Researcher: The target is small ribosomal subunit protein eS24 from a Hadesarchaea archaeon: MALELEIVENVENKLLQRREIKFRLRHEGMSTPSRRETKAKLAEILNVNQDLIIIQKITSLHGKAESLGIARVYESREQLESLEPKYLLNRDKPTEKAAEEAKT

The starting binder is a nanobody, numbered sequentially along its chain: QVQLQESGGGLVQPGGSLRLSCAASGRTDSSYNMSWFRQAPGKEREFVAVATARGRGTFYADSVQGRFTVSRDDAKNTVYLQMNSLKPEDTAVYYCAISKRGIFTSSYDYWGQGTQVTVSS

Here is the predicted structure of the unmutated complex.
Amino acid sequence: MALELEIVENVENKLLQRREIKFRLRHEGMSTPSRRETKAKLAEILNVNQDLIIIQKITSLHGKAESLGIARVYESREQLESLEPKYLLNRDKPTEKAAEEAKT
Amino acid sequence: QVQLQESGGGLVQPGGSLRLSCAASGRTDSSYNMSWFRQAPGKEREFVAVATARGRGTFYADSVQGRFTVSRDDAKNTVYLQMNSLKPEDTAVYYCAISKRGIFTSSYDYWGQGTQVTVSS
């Protein structure tokens, strides 16, 4: 069984140069997906660079193999880093090596 | 080089339906996002709908959610917009656009010439 992701809402914020996305995950026969797995799936579906996505939160639905999530997709990495709180930037990065590679 | 040709626009009464088509020619394949935008007189061009690469997803502006359906036929390099329950505020020139990667207006590399949709009694 595969992870399924459905975009429920996609609102463009032109002032902040980002999109605010609500999505639904269906993970029948699987554990709740991680934020990294969810980010990768969302990037695949939207056909955007994964580095431009911040997962704000994922909430499991009671008694179902479904979750609801909120993400923000930015036009540029610079805009993302200027607007997102540091704890979200750090939460989505696996290590300081990944951060150094993004800077090089 | 890519060329986009929209068709299917016209005059329709409120509550009516239209189906727009956009055929892509040139160097295209299933790996790009295909989108519809629209622009009413005196307003900025706004996003309407996207069918993302390889048919992996679709999503819509809030103003059209539930009324419009985007689909793509990659064998024909064509994207469609089925517009139901049309309202006067849907009156605009509708543009087809494609992007190799990205979903923002600035990400779209090629644009069609547009097709007029007019919703009026």

All structures and binding outcomes here are computed predictions, with nothing measured in the lab.

The first trial changes the binder's T to E at position 52, in CDR2. The threonine hydrogen-bonds to the backbone of target I45 and rests against I45 and L46. What happens?

Modeller: The variant is less likely to bind, by the model, and has no reliable pose. A longer, charged side chain probably suits these hydrophobic helix residues poorly, especially with the target's acidic E44 next door.

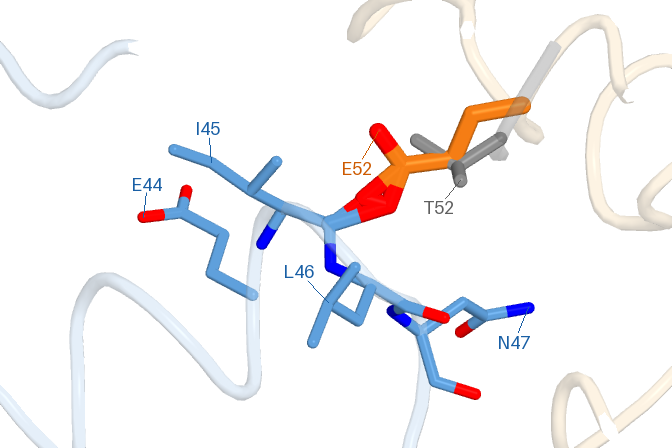
T to E at position 52 beside target E44, I45, L46 and N47, with the old side chain gray, the new one orange and target residues blue. The close-ups each come from a single predicted structure, whose polar contacts are dashed; only those that persist from model to model count as bonds in the text.

Researcher: Back on the starting design, what about S to T at position 31, in CDR1? The serine makes a backbone hydrogen bond to target N47.

Modeller: Binding becomes less likely, and the model cannot place the nanobody with confidence. Threonine could in principle keep a backbone bond, so that contact doesn't explain the loss.

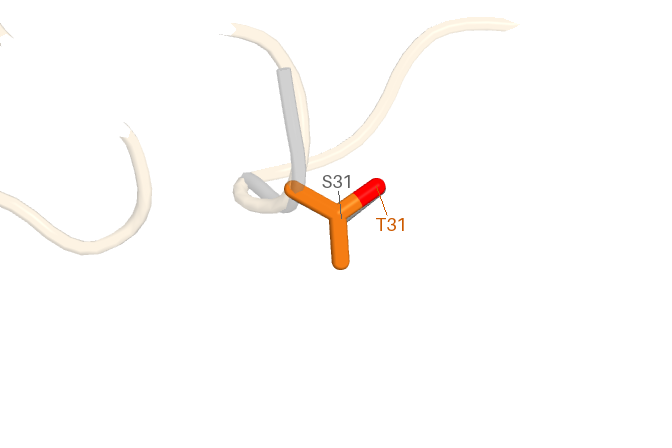
S to T at position 31, overlaid on the earlier pose, with no target residue near enough to draw.

Researcher: And S to N at position 31, replacing that same partner of target N47 with an amide?

Modeller: That too is predicted to be less likely to bind, with no dependable pose. Both replacements are polar but larger than serine, so this spot may tolerate little extra bulk.

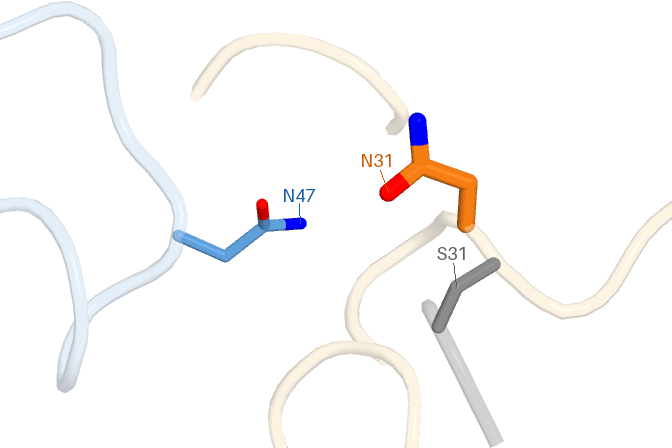
S to N at position 31, with target N47.

Researcher: Next is F to Y at position 59, in CDR2. The phenylalanine lies against target I7, N10 and L46.

Modeller: The model rates it less likely to bind and leaves its placement uncertain. Tyrosine adds only a hydroxyl, which may be costly to bury near the target's isoleucine and leucine.

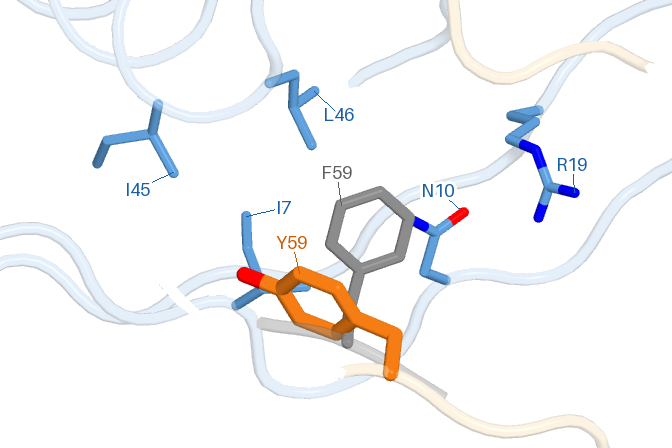
F to Y at position 59, with target I7, N10, R19, I45 and L46.

Researcher: This trial combines R to F at position 56, in CDR2, with G to L at position 102 and I to T at position 103, in CDR3. R56 touches target E44 and I45, forming a salt bridge with E44. G102 pairs backbone to backbone with target N47. I103 has a backbone hydrogen bond to target R19 and nestles against R19, L46 and V48.

Modeller: Together they make binding less likely, by the model, and no trustworthy pose emerges. Losing the charge, crowding the glycine site or shrinking the hydrophobic isoleucine could each be responsible.

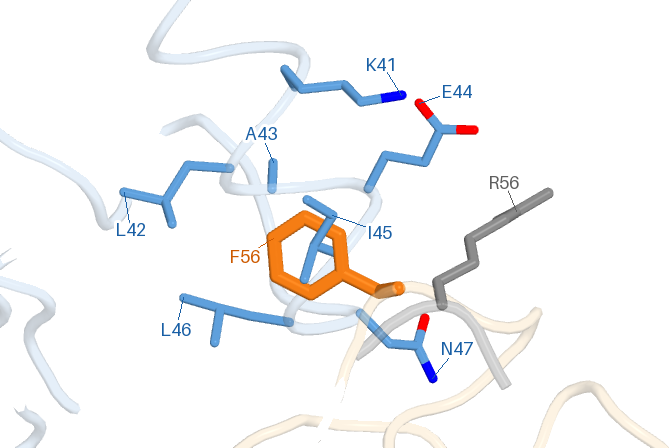
R to F at position 56, overlaid on the earlier pose, with target K41 through N47.

Researcher: What about F to W at position 59, R to D at position 101 and G to R at position 102? F59 covers target I7, N10 and L46, and G102 bonds to target N47. R101, in CDR3, leans on target N47 and V48 and hydrogen-bonds to the V48 backbone.

Modeller: This variant is predicted to be less likely to bind, and its position is unresolved. Aspartate lacks arginine's reach and hydrogen-bond donors, while the other mutations add bulk, but their effects can't be separated.

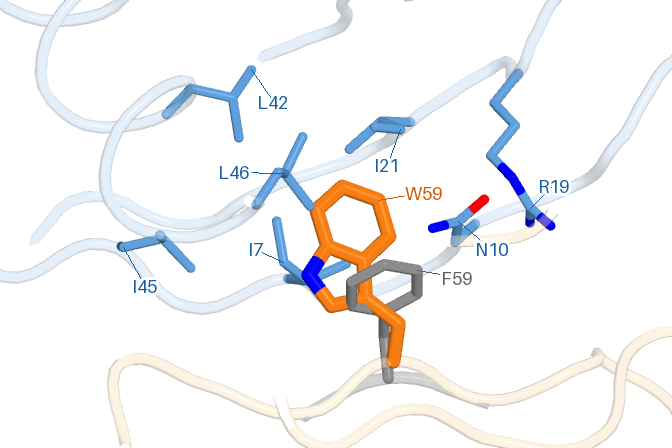
F to W at position 59, overlaid on the earlier pose, with target residues including I7, N10, R19 and L46.

Researcher: Now take R to K at position 56, R to S at position 101 and F to W at position 104. The arginines bond to target E44 and V48, respectively. F104, in CDR3, sits against target R18, R19, V73, Y74 and E75.

Modeller: The predicted chance of binding falls, with no convincing pose. Lysine keeps the charge, but serine may be too short and tryptophan too large. None is tested alone here.

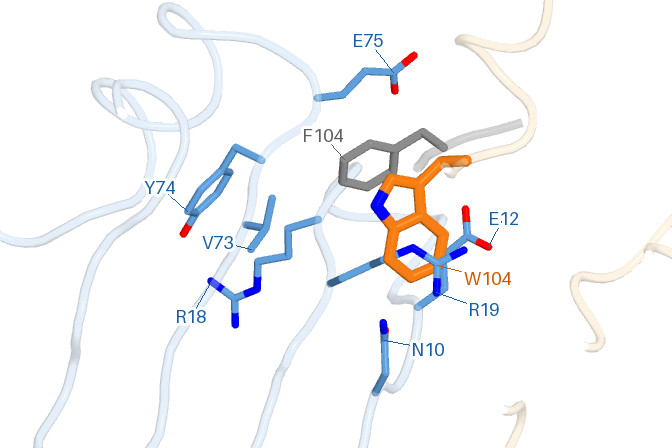
F to W at position 104, overlaid on the earlier pose, with target residues including R18, R19, V73, Y74 and E75.

Researcher: How about T to F at position 52, R to K at position 101 and F to I at position 104? The old residues meet the target at I45 and L46, at N47 and V48, and around R19 and Y74, respectively.

Modeller: By the model, it is less likely to bind, and the docking is uncertain. Phenylalanine cannot make threonine's side-chain hydrogen bond, which is one possible cause among the three changes.

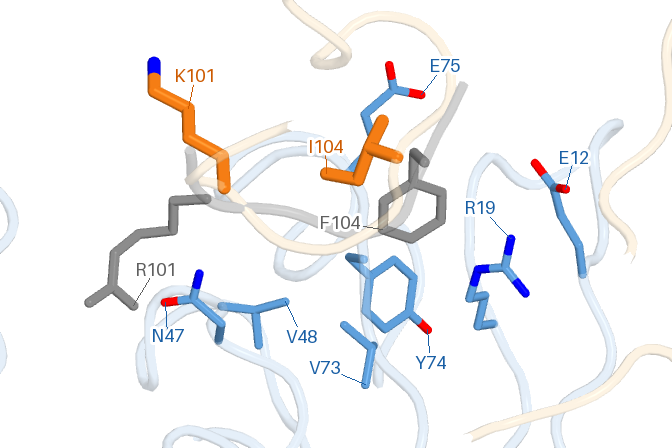
F to I at position 104 and R to K at position 101, overlaid on the earlier pose, with target residues including R19, N47, V48 and Y74.

Researcher: The next mutation is A to Y at position 53, in CDR2, where the alanine touches target N47.

Modeller: Tyrosine leaves the nanobody less likely to bind in the prediction, without a settled pose. Several binder residues gather around target N47, so there is probably little room for a ring.

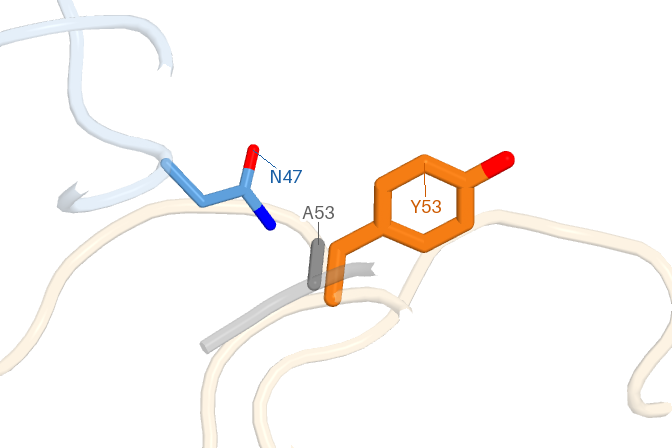
A to Y at position 53, with target N47.

Researcher: Consider S to G at position 31, plus G to Q at position 57 and T to S at position 58, in CDR2. S31 has its backbone bond to target N47, G57 only grazes target I45, and T58 has no consistent contact.

Modeller: The combination is less likely to bind, by the model, which finds no firm placement. Adding one glycine and removing another could alter the loop shapes, though the contacts give little to go on.

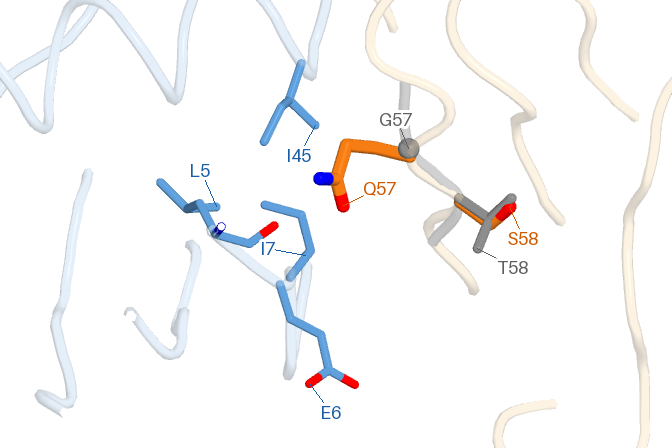
G to Q at position 57 and T to S at position 58, overlaid on the earlier pose, with target L5, E6, I7 and I45.

Researcher: Then there is R to G at position 54, in CDR2, with S to A at position 99 and T to E at position 105, in CDR3. R54 makes no lasting contact, S99 just brushes target N47, and T105 just brushes target E12.

Modeller: This one is far more likely to bind, by the model, and becomes the best design so far, so all three mutations carry forward. None of the new residues holds a steady target contact, leaving the gain unexplained. They might favor useful loop shapes, or E105 might be attracted to target K14, but no single mutation can take the credit.

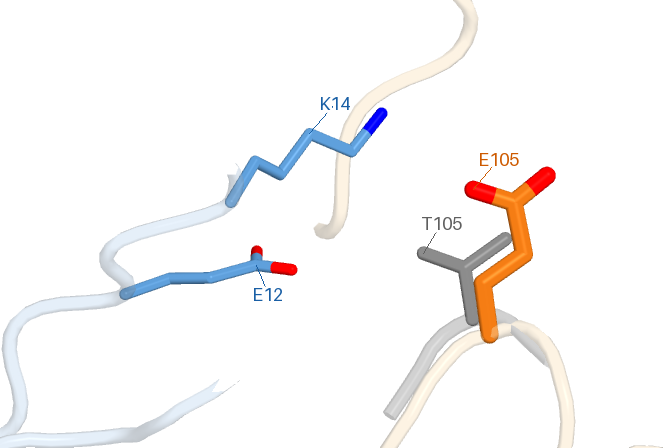
T to E at position 105, with target E12 and K14.

Researcher: On that design, what follows from T to S at position 52, I to Y at position 103 and F to Y at position 104? T52 bonds to the target's I45 backbone and touches L46. I103 contacts target R19, L46 and V48, and F104 contacts R18, R19 and V73 through E75.

Modeller: The model makes it far less likely to bind and yields no credible pose. All three mutations make contact residues more polar, and position 103 also grows, so disturbed hydrophobic packing is a plausible cause.

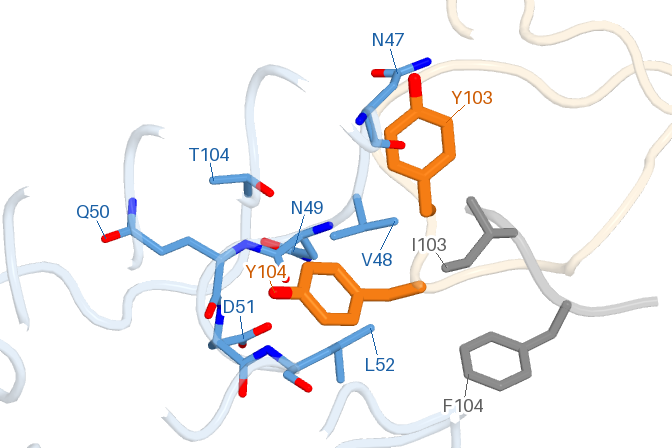
F to Y at position 104 and I to Y at position 103, overlaid on the earlier pose, with target residues including N47, V48, N49 and L52.

Researcher: What does E to W at position 105 do? The glutamate has no stable contact in the best design so far.

Modeller: It makes predicted binding less likely. Tryptophan finds no stable partner either. Binder N33 gains a hydrogen bond to the target's N47 backbone, but R101 stops resting on target N47 and I103 leaves target L46. The large ring may unsettle CDR3, or the negative charge may be missed.

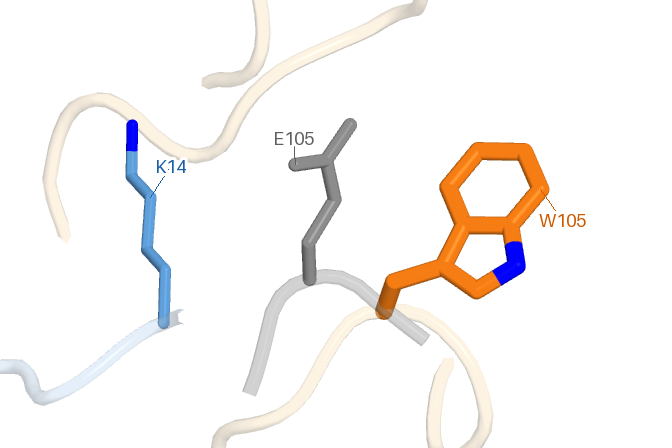
E to W at position 105, with target K14.

Researcher: Keeping E105, this trial changes F to L at position 104. The ring lies against target R18, R19, V73, Y74 and E75.

Modeller: With leucine, the nanobody is far more likely to bind, by the model, making this the best design so far. L104 keeps target R18, R19, Y74 and E75, gives up V73 and adds E12. Binder I103 takes over target V73, F59 reaches target R19, and framework Y60 gains a backbone hydrogen bond to target N10. The smaller side chain probably lets the surfaces settle closer.

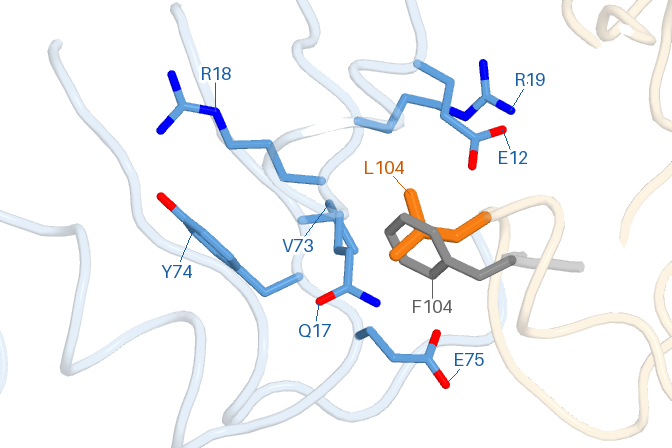
F to L at position 104, with target E12, Q17, R18, R19, V73, Y74 and E75.

Researcher: With L104 carried forward, what about S to Y at position 107, in CDR3? The serine hydrogen-bonds to target E75.

Modeller: Binding is far less likely in the prediction. Y107 lies against target L52 and E75 and bonds to the E75 backbone, but binder I103 loses its backbone hydrogen bond to target R19. Accommodating the ring seems to displace the loop, costing more than the new contacts return.

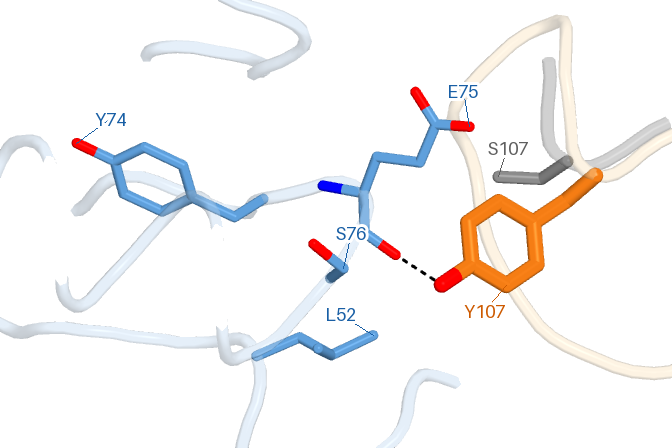
S to Y at position 107, with target L52, Y74, E75 and S76.

Researcher: How does F to Y at position 59 fare in the best design so far? Here the phenylalanine touches target I7, N10, R19 and L46.

Modeller: The model judges it far less likely to bind. Tyrosine keeps target I7 and N10 but loses R19 and L46. The binder's own E44 gains a salt bridge with target K14, and L104 touches target Q17, without making up the difference. As on the starting design, the hydroxyl appears unwelcome in this partly hydrophobic patch.

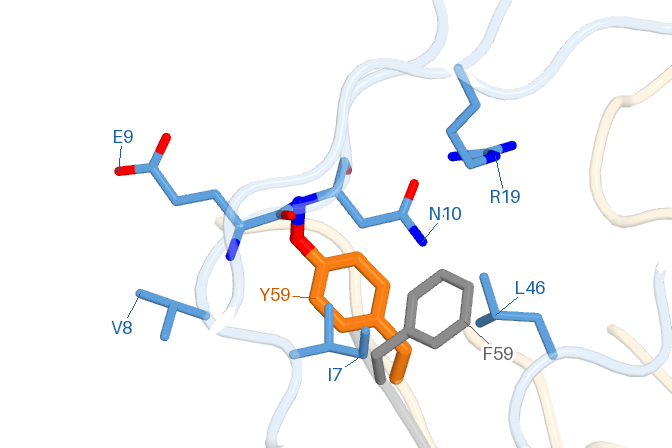
F to Y at position 59, with target I7, V8, E9, N10, R19 and L46.

Researcher: Take R to L at position 56, R to Y at position 101 and L to F at position 104. R56 rests on target E44 and bonds to its backbone. R101 rests on target N47 and bonds to the V48 backbone. L104 touches target E12, R18, R19, Y74 and E75.

Modeller: These leave it far less likely to bind, by the model. L56 touches target E44 and I45 without the hydrogen bond, and Y101 only skims target N47, V48 and N49. F104 regains its earlier contacts, while binder F47 loses target R19, Y60 loses target N10 and I103 loses target V73. Undoing the leucine gain probably contributes, and the lost arginine bonds may too.

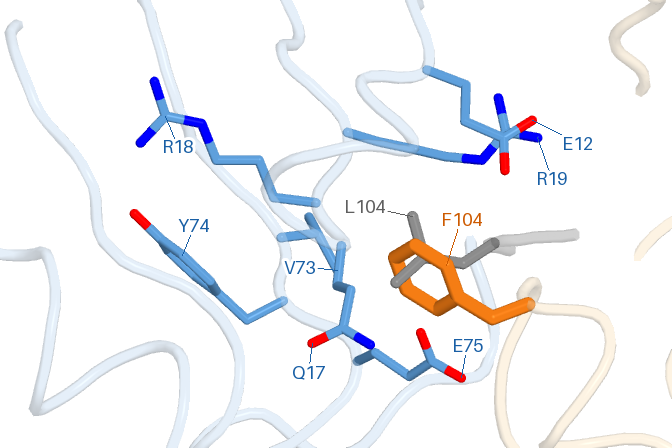
L to F at position 104, with target E12, Q17, R18, R19, V73, Y74 and E75.

Researcher: Which design is best overall?

Modeller: The one with R to G at position 54, S to A at position 99, F to L at position 104 and T to E at position 105. By the model, it is far more likely to bind than the start, and its interface is confidently predicted. Here E105 forms a salt bridge with target K14 and a backbone hydrogen bond to target E12, despite lying near that residue's like charge.

Its sequence is: QVQLQESGGGLVQPGGSLRLSCAASGRTDSSYNMSWFRQAPGKEREFVAVATAGGRGTFYADSVQGRFTVSRDDAKNTVYLQMNSLKPEDTAVYYCAIAKRGILESSYDYWGQGTQVTVSS

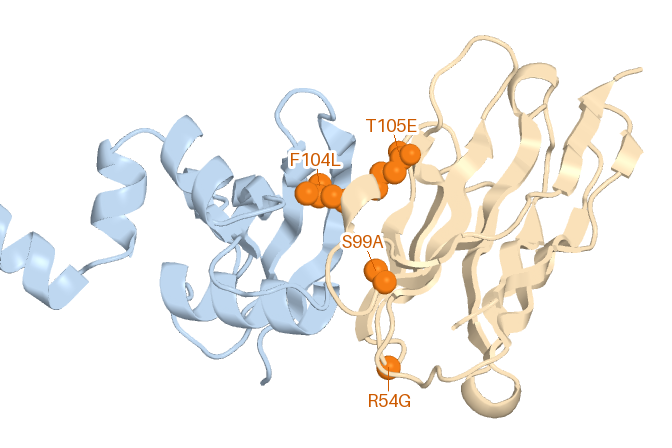
The final complex, with the target pale blue, the binder pale orange and side chains that differ from the start as orange spheres.

Researcher: So what does this target want from a binder?

Modeller: The predictions favor a close fit around the target's helix end and loop, E44 through V48. Binder S31, N33, K100 and G102 hydrogen-bond to target N47, mostly through their backbones. Positions 31 and 53 appear to need small side chains, and position 52 suits threonine, which combines a hydroxyl with a small hydrophobic surface. R56 and R101 reach the target's backbone, although their replacements appear only in combinations.

Around target R19, the predictions favor hydrophobic side chains: phenylalanine at binder position 59, isoleucine at 103 and leucine at 104, the clearest single gain. Framework F47 joins that patch. At its edge, glutamate at 105 is preferred to tryptophan, and serines at 106 and 107 bond to target E75.

The changes to avoid, by the model, are glutamate at 52, a hydroxyl on the ring at 59, and large rings at 53, 105 or 107. New contacts seem to help only when they leave the surrounding fit intact.